The target was the But2 domain-containing protein of Caenorhabditis elegans.

Target sequence: MHLLLIALALLSTAGAEYVHYPSNGCTRHNVMNGFQLKFEGPQGIFKNDHGVVSISFFCNPPDGLTNDAISNKLVVKPELPFGHWREIQWCPNGTVIIGIQTKSDRGRIDKAGITNFAAKCGRPEVRTGTETWAWENLDTFGGWDKEINCPVGEAMYRFRANIARGRGLFKFTHFSCNKVE

Starting minibinder: MTEKEKLEAMLAILDGMIAVLSQKLFIMEEILDTDDDSPEYQKVKKKFDEAMDMWEEVFKMLVEVEKEEAEQ

This is the structural model for those sequences.
Amino acid sequence: MHLLLIALALLSTAGAEYVHYPSNGCTRHNVMNGFQLKFEGPQGIFKNDHGVVSISFFCNPPDGLTNDAISNKLVVKPELPFGHWREIQWCPNGTVIIGIQTKSDRGRIDKAGITNFAAKCGRPEVRTGTETWAWENLDTFGGWDKEINCPVGEAMYRFRANIARGRGLFKFTHFSCNKVE
Amino acid sequence: MTEKEKLEAMLAILDGMIAVLSQKLFIMEEILDTDDDSPEYQKVKKKFDEAMDMWEEVFKMLVEVEKEEAEQ
Repeated sequence: MHLLLIALALLSTAGAEYVHYPSNGCTRHNVMNGFQLKFEGPQGIFKNDHGVVSISFFCNPPDGLTNDAISNKLVVKPELPFGHWREIQWCPNGTVIIGIQTKSDRGRIDKAGITNFAAKCGRPEVRTGTETWAWENLDTFGGWDKEINCPVGEAMYRFRANIARGRGLFKFTHFSCNKVE
Repeated sequence: MTEKEKLEAMLAILDGMIAVLSQKLFIMEEILDTDDDSPEYQKVKKKFDEAMDMWEEVFKMLVEVEKEEAEQ
């Protein structure tokens, strides 16, 4: 069993254009309450790498009252030297990220390129059905994928992804939530 | 070798290093269920992060060389 799984894992990366980006997450019981996209768009230039080239998540206390964008930042590496950092999208004061949605473009060969991102903001213990979304309409190609939501009482704090080092973020393979007490 | 060719070769070496480290971390995370706070995991994660930082720096240099060649 374990040897077969190890062999399958090795084979899966041998022909892949993308690299497993290891788990990266907030520490000290912090959770995500904001994000920032680095985006290369149609500002008069069109390339194969059009879309989200990098993302930062901001880790703050789960009460949602702090917007520290400097000391508690998770950046998906490598940080590519093209594209532009968009305005930080903060959850409204008193709320944190309790769900997400990605927008993906099929591409010519691979349908997993991310072209936008939205965060569902709320209090972890309360589900009203009318929670606020933090995002920017970038008018990009692709379609919105299915929502990924935390269980009641939890907020997002950790992610896993696949990346193409010369193009940026390809897809999130997992988001983890943590219980907020 | 041209400056561009040297930088491309460095990226190829770093690509190989990153692929191996990435695979090791995948095995630790998904197969062995290793605690991400453990010293063993953090040692490999640090090497991965360092290789990614080096890749980033070399890639920035390559982008600058390509800009300079296009201007001439």

All structures and changes in binding described here were computed, and none was measured in the lab.

## Variant 1: positions 30 and 59

With Glu30→Asn/Phe59→Gln, the binder was predicted to bind far worse. Glu30, on its first helix, had formed a salt bridge with target Arg160, while Phe59, on its second, had rested against target Leu80, Pro81 and Phe82. The variant could not be placed reliably, and the lost charge and lost ring could not be judged separately.

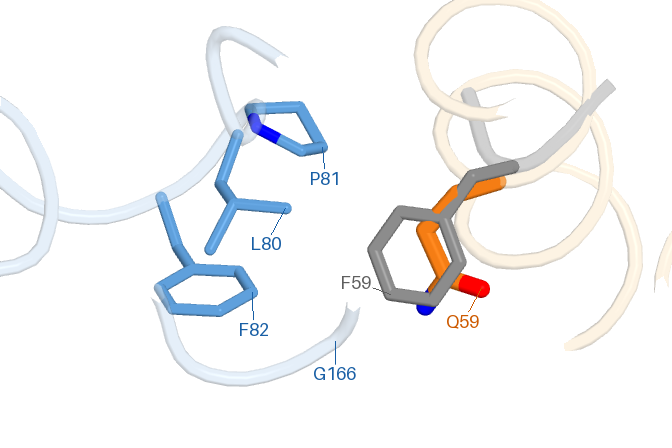
Phe59→Gln is overlaid on the earlier pose near target Leu80, Pro81 and Phe82, with the old side chain gray, the new one orange and target residues blue. Each close-up shows one of several predicted models, with close polar atoms joined by dashes; the discussion ignores those that don't recur across predictions.

## Variant 2: position 59

Phe59→Leu alone also left predicted affinity far lower, with no dependable binding pose. Leucine kept the position nonpolar, so the target's Leu80–Phe82 patch probably needed the broad, flat face of a ring as well as hydrophobicity.

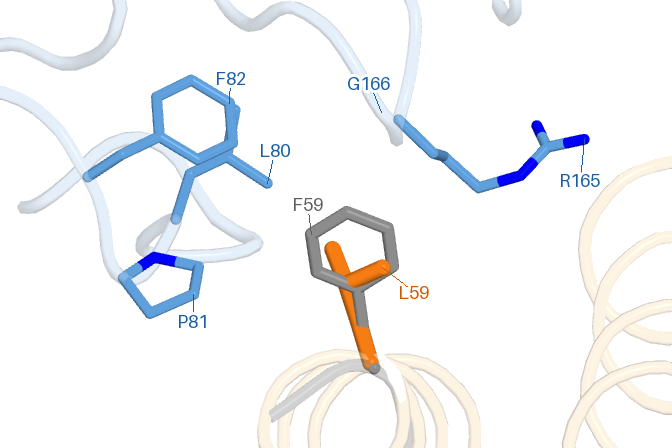
Phe59→Leu is superimposed on the earlier pose beside target Leu80, Pro81 and Phe82.

## Variant 3: position 48

Phe48→Tyr was predicted to be strongly deleterious. Phe48, on the binder's second helix, had lain against target Tyr21 and Pro22, and adding just a hydroxyl left the complex uncertain. That polar group may have been buried without a hydrogen-bond partner.

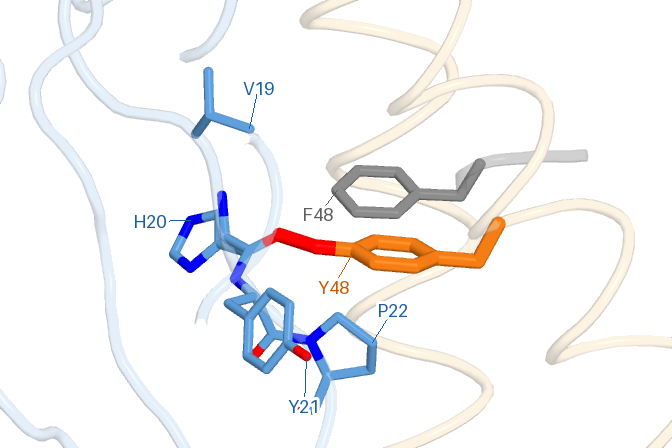
Phe48→Tyr is shown with target Val19, His20, Tyr21 and Pro22.

## Variant 4: position 18

Ile18→Glu made the design much less likely to bind, by the model. The first-helix isoleucine had touched target Val19 and Arg165. Glutamate could in principle pair with that arginine, but no convincing pose emerged, suggesting that a charge was a poor substitute for nonpolar contact.

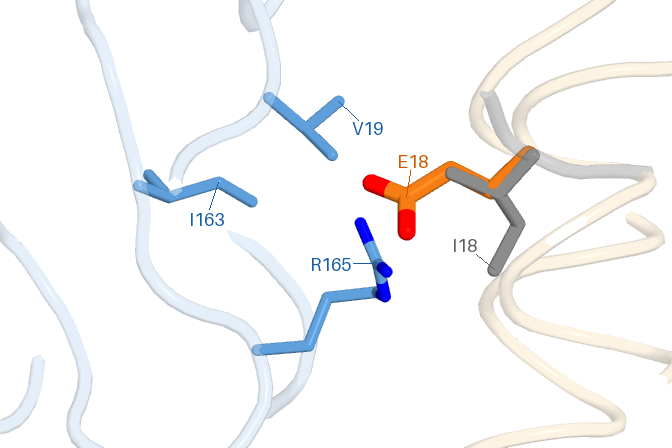
Ile18→Glu is laid onto the earlier pose near target Val19, Ile163 and Arg165.

## Variant 5: position 29

Glu29→Tyr underperformed badly in silico, leaving the starting design as the running best. From the first helix, Glu29 had hydrogen-bonded to target His20 and the Ser23 backbone, touched Pro22 and formed a salt bridge with Arg160. A bulky, neutral ring presumably could not reproduce this network, and the variant had no reliable placement.

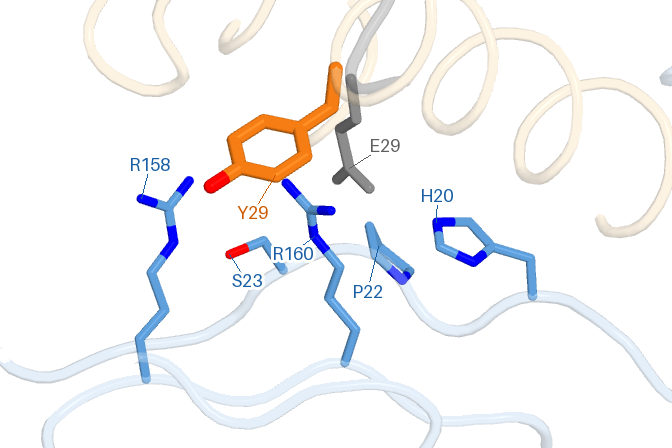
Glu29→Tyr is overlaid on the earlier pose among target His20, Pro22, Ser23 and Arg160.

## Variant 6: positions 15, 25 and 71

Predicted affinity was far higher with Asp15→Trp/Leu25→Ala/Glu71→Lys, and all three edits were carried forward. On the first helix, Asp15 had formed a salt bridge with target Arg165. Trp15 still leaned on that arginine, but also reached target Val19 and Ala164 and hydrogen-bonded to the Ala16 backbone.

Binder Ala25 kept the leucine's contact with target Pro22, and position 71 had no lasting target contact before or after. A few contacts disappeared elsewhere, including binder Ile18 against target Arg165. Tryptophan, with its wide surface and hydrogen-bond donor, was the likeliest contributor, though this variant did not isolate it.

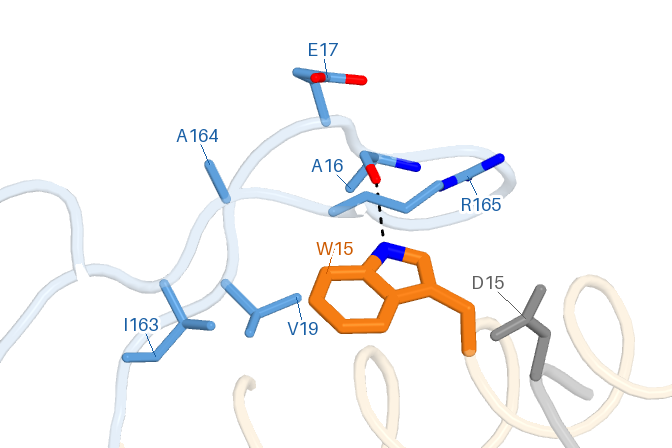
Asp15→Trp appears with target Ala16, Val19, Ala164 and Arg165.

## Variant 7: positions 30 and 48

Glu30→Asp/Phe48→Leu was predicted to bind worse than the new running best. Binder Asp30 preserved the salt bridge to target Arg160, whereas Leu48 held target Pro22 but lost Tyr21. The pose shifted, costing target His20 its contact with binder Phe26 and its hydrogen bond to binder Glu29. Either smaller side chain could have caused the movement.

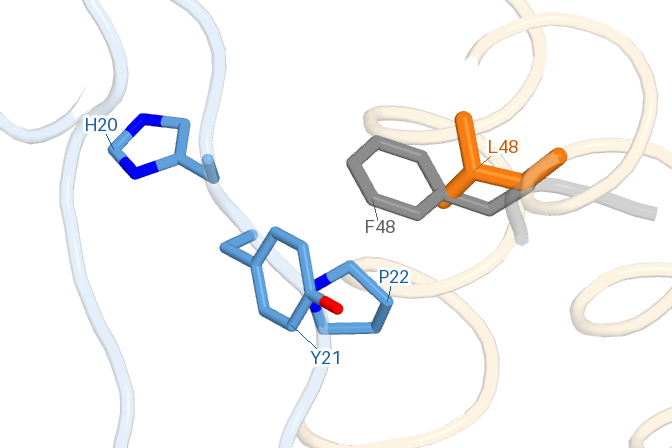
Phe48→Leu is shown beside target His20, Tyr21 and Pro22.

## Variant 8: position 36

Asp36→Glu was predicted to be neutral and was not kept. The longer loop residue retained the salt bridge to target Arg158, added one to Arg160 and hydrogen-bonded to Ser23. Meanwhile, binder Lys45 traded target Pro22 and Ser23 for Asn24, so gains and losses may have cancelled.

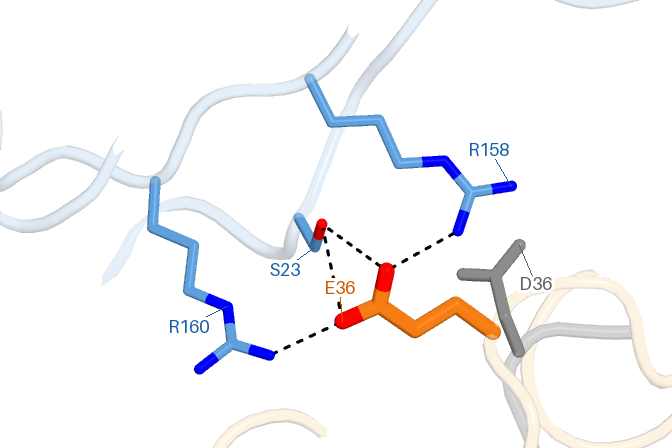
Asp36→Glu is drawn with target Ser23, Arg158 and Arg160.

## Variant 9: positions 22, 29 and 41

By the model, Ser22→Arg/Glu29→Leu/Tyr41→Gln was far less likely to bind. Binder Ser22 had hydrogen-bonded to the backbone of target His20, while the second helix's Tyr41 had only grazed target Pro22 and Ser23. No trustworthy pose remained. Losing the binder's Glu29 network was a plausible cause, as in variant 5, but so was crowding by the new arginine.

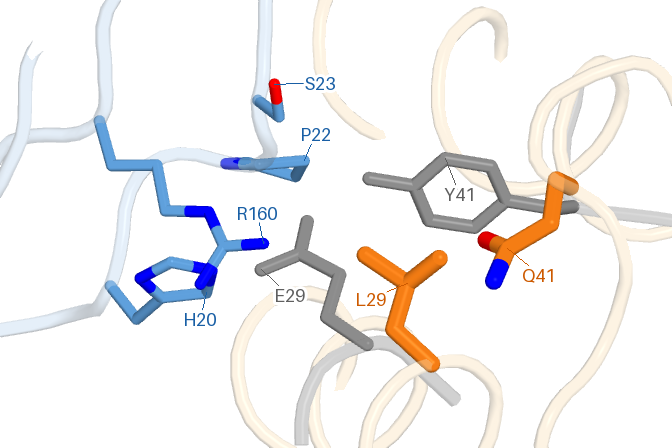
Glu29→Leu/Tyr41→Gln is set on the earlier pose near target His20, Pro22, Ser23 and Arg160.

## Variant 10: position 15

Trp15→Ile sharply lowered predicted affinity. Isoleucine touched only target Arg165, giving up Val19, Ala164 and the hydrogen bond to the Ala16 backbone. Binder Ile18 also lost target Val19. This single edit supported the importance of Trp15, whose reach and ring NH a branched hydrocarbon apparently could not replace.

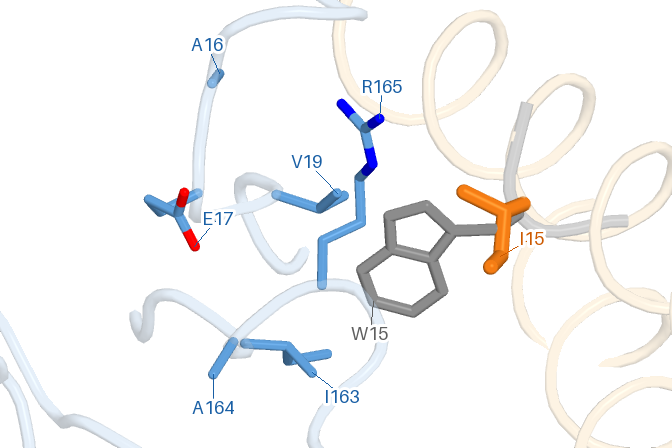
Trp15→Ile appears among target Ala16, Val19, Ala164 and Arg165.

## Variant 11: positions 18, 36 and 59

Ile18→Glu/Asp36→Glu/Phe59→Tyr underperformed by a wide margin in silico, and its placement was uncertain. The original residues had met target Val19, Arg158 and the Leu80–Phe82 patch, respectively. Because Ile18→Glu had already been predicted to be very harmful alone, the result said little about tyrosine at binder position 59.

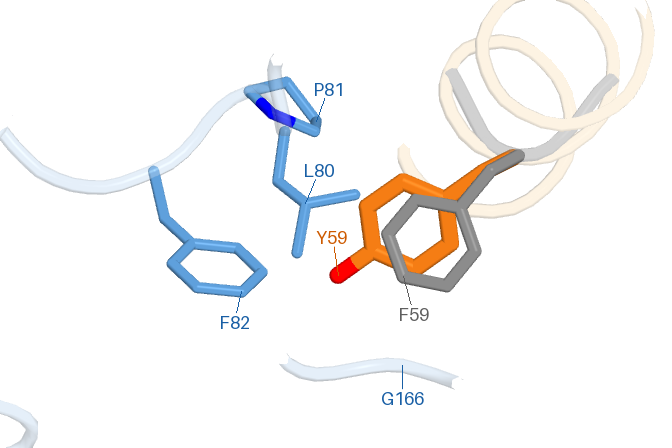
Phe59→Tyr is superimposed on the earlier pose by target Leu80, Pro81 and Phe82.

## Variant 12: positions 15 and 48

Trp15→Asp/Phe48→Leu was predicted to bind much worse. It removed the rings that had covered target Val19 and Arg165 at one site and Tyr21 and Pro22 at another. Each replacement had allowed a defined pose in an earlier design, but here none emerged, hinting that the losses compounded.

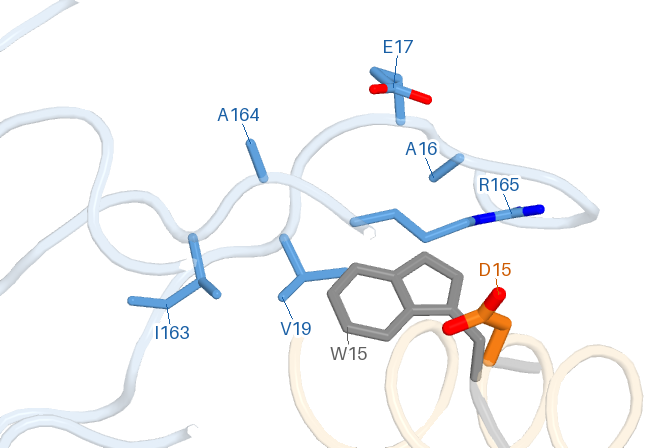
Trp15→Asp is laid onto the earlier pose near target Ala16, Val19 and Arg165.

## Variant 13: positions 15, 20 and 22

Trp15→Asp/Val20→Leu/Ser22→Leu was predicted to be severely deleterious, with no credible bound arrangement. Binder Val20 had merely brushed target Thr13, whereas Trp15 and Ser22 had hydrogen-bonded to the target backbone at Ala16 and His20. Losing those two anchors seemed the likelier explanation, although the edits were not separated.

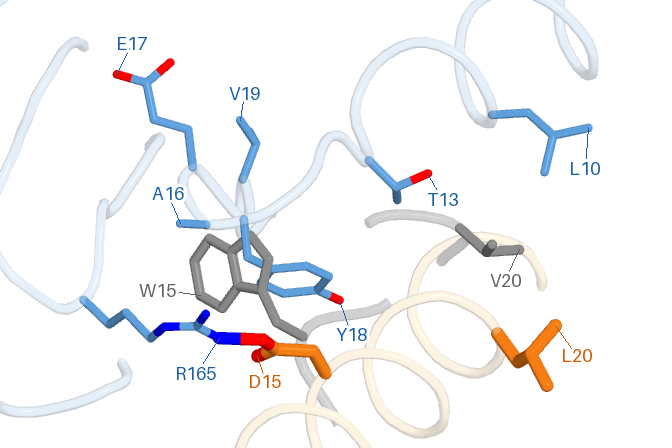
Trp15→Asp/Val20→Leu is shown with target Thr13, Ala16, Val19 and Arg165.

## Variant 14: position 55

Trp55→Tyr outperformed the running best in silico and was carried forward. On the second helix, tyrosine kept tryptophan's contacts with target Pro78 and Leu80 and added a hydrogen bond to the Gly166 backbone. The gain probably came from giving the hydroxyl a partner while preserving aromatic packing.

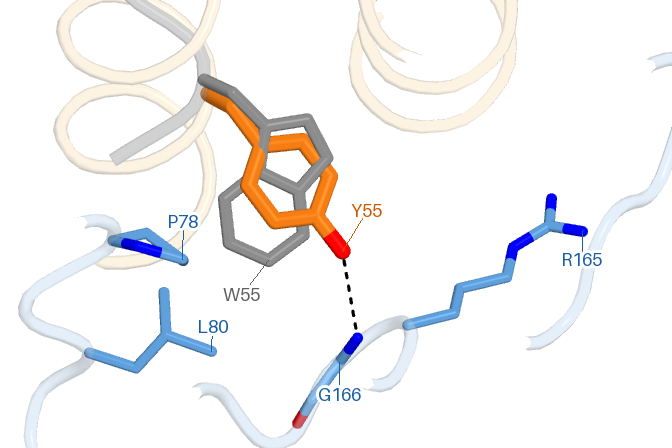
Trp55→Tyr is drawn beside target Pro78, Leu80 and Gly166.

## Variant 15: positions 25, 48 and 52

With Ala25→Ile/Phe48→Met/Met52→Lys, predicted affinity was much lower. Binder Ile25 and Met48 both stayed against target Pro22, but Met48 lost target Tyr21. Binder Lys52 exchanged target Ile163 for Tyr21 while remaining beside Lys77 and Pro78. The missing ring, repulsion between the lysines or added bulk at position 25 could each have contributed.

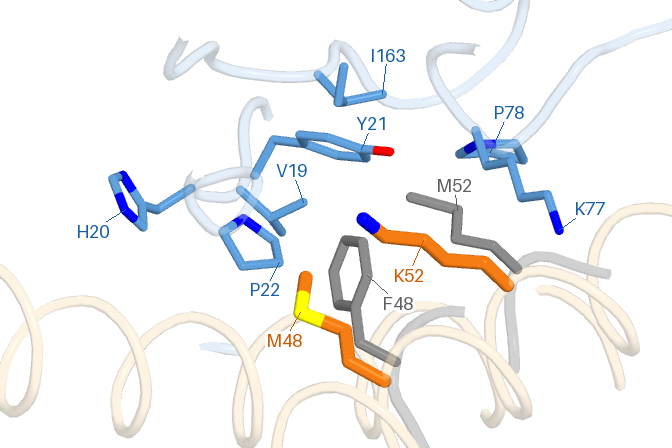
Phe48→Met/Met52→Lys appears with target Tyr21, Pro22, Lys77 and Pro78.

## Variant 16: positions 15 and 26

Trp15→Tyr/Phe26→Ala was far less likely to bind, according to the model. Binder Tyr15 hydrogen-bonded to the target backbone at Ala16 and Glu17 but no longer reached Ile163 or Ala164. Binder Ala26 gave up the ring's contact with target His20 and only skimmed Arg160. The extra hydrogen bond apparently did not offset the packing lost across the two sites.

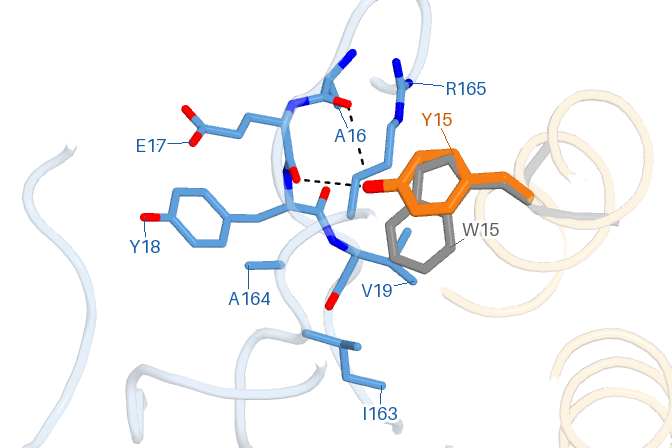
Trp15→Tyr is shown among target Ala16, Glu17, Ile163 and Ala164.

## Variant 17: position 18

Ile18→Gly was predicted to bind worse. Without a side chain, the position lost target Val19, and glycine may also have loosened the helix. Together with the glutamate result, this suggested a preference for nonpolar bulk here.

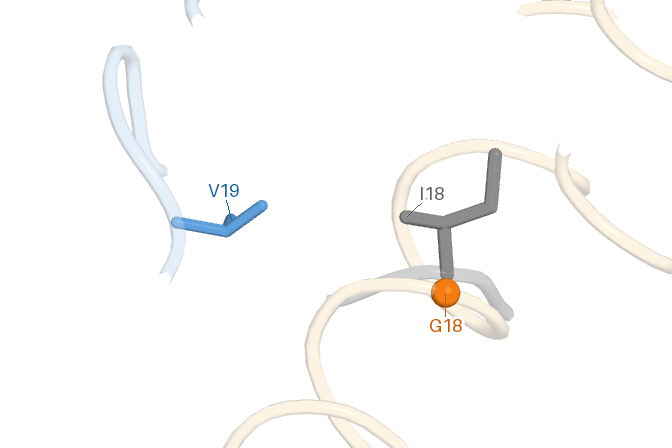
Ile18→Gly is drawn next to target Val19.

## Variant 18: positions 38 and 48

Ser38→Asp/Phe48→Trp was predicted to be beneficial, and both edits were kept. Binder loop position 38 had no persistent target contact in either form, and Trp48 met target Tyr21 and Pro22 as phenylalanine had. Elsewhere, binder Asp49 gained a salt bridge to target Lys77, while binder Met52 lost target Ile163. The larger ring may have covered its site more fully, but the contacts did not clearly explain the gain, and neither edit was tested alone.

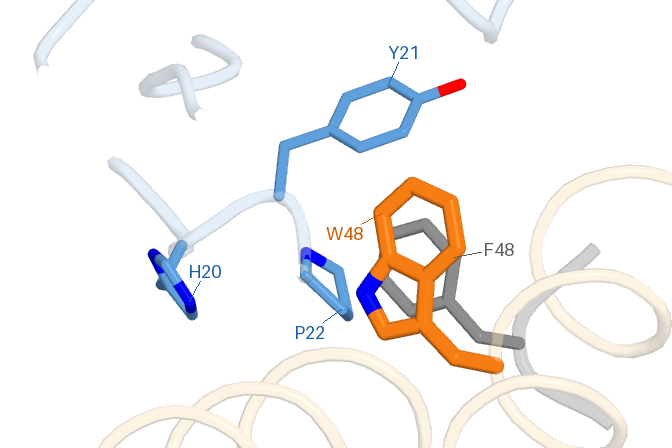
Phe48→Trp appears beside target His20, Tyr21 and Pro22.

## The overall best design

Variant 18 was the best design and was predicted to bind far better than the start, with a confidently modelled interface. It carried Asp15→Trp/Leu25→Ala/Ser38→Asp/Phe48→Trp/Trp55→Tyr/Glu71→Lys.

Final sequence: MTEKEKLEAMLAILWGMIAVLSQKAFIMEEILDTDDDDPEYQKVKKKWDEAMDMYEEVFKMLVEVEKEEAKQ

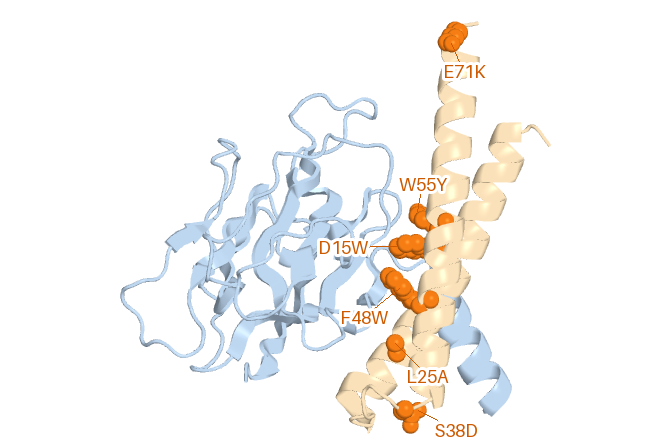
The final complex is shown with the target pale blue, the binder pale orange and side chains that differ from the start as orange spheres.

## What this target wants from a binder

The predictions favored particular aromatic residues at four binder positions. These were tryptophan at 15, spanning target Val19 and Ile163–Arg165; tryptophan or phenylalanine at 48, against target Tyr21 and Pro22; tyrosine at 55, bonding to the target's Gly166 backbone; and phenylalanine at 59, on target Leu80–Phe82. They also favored a nonpolar binder Ile18 against target Val19, and binder Glu29 linking target His20, Ser23 and Arg160.

The best design also kept its own Ser22 and Phe26 at target His20, and acidic residues at 30 and 36 facing target Arg160 and Arg158, although the need for these was never isolated.

The predictions argued against smaller side chains at binder position 15, glutamate or glycine at 18, loss of the carboxylate at 29, tyrosine at 48 and leucine at 59. Non-aromatic residues at 48 and lysine at 52 also looked unfavorable, on the weaker evidence of combined edits.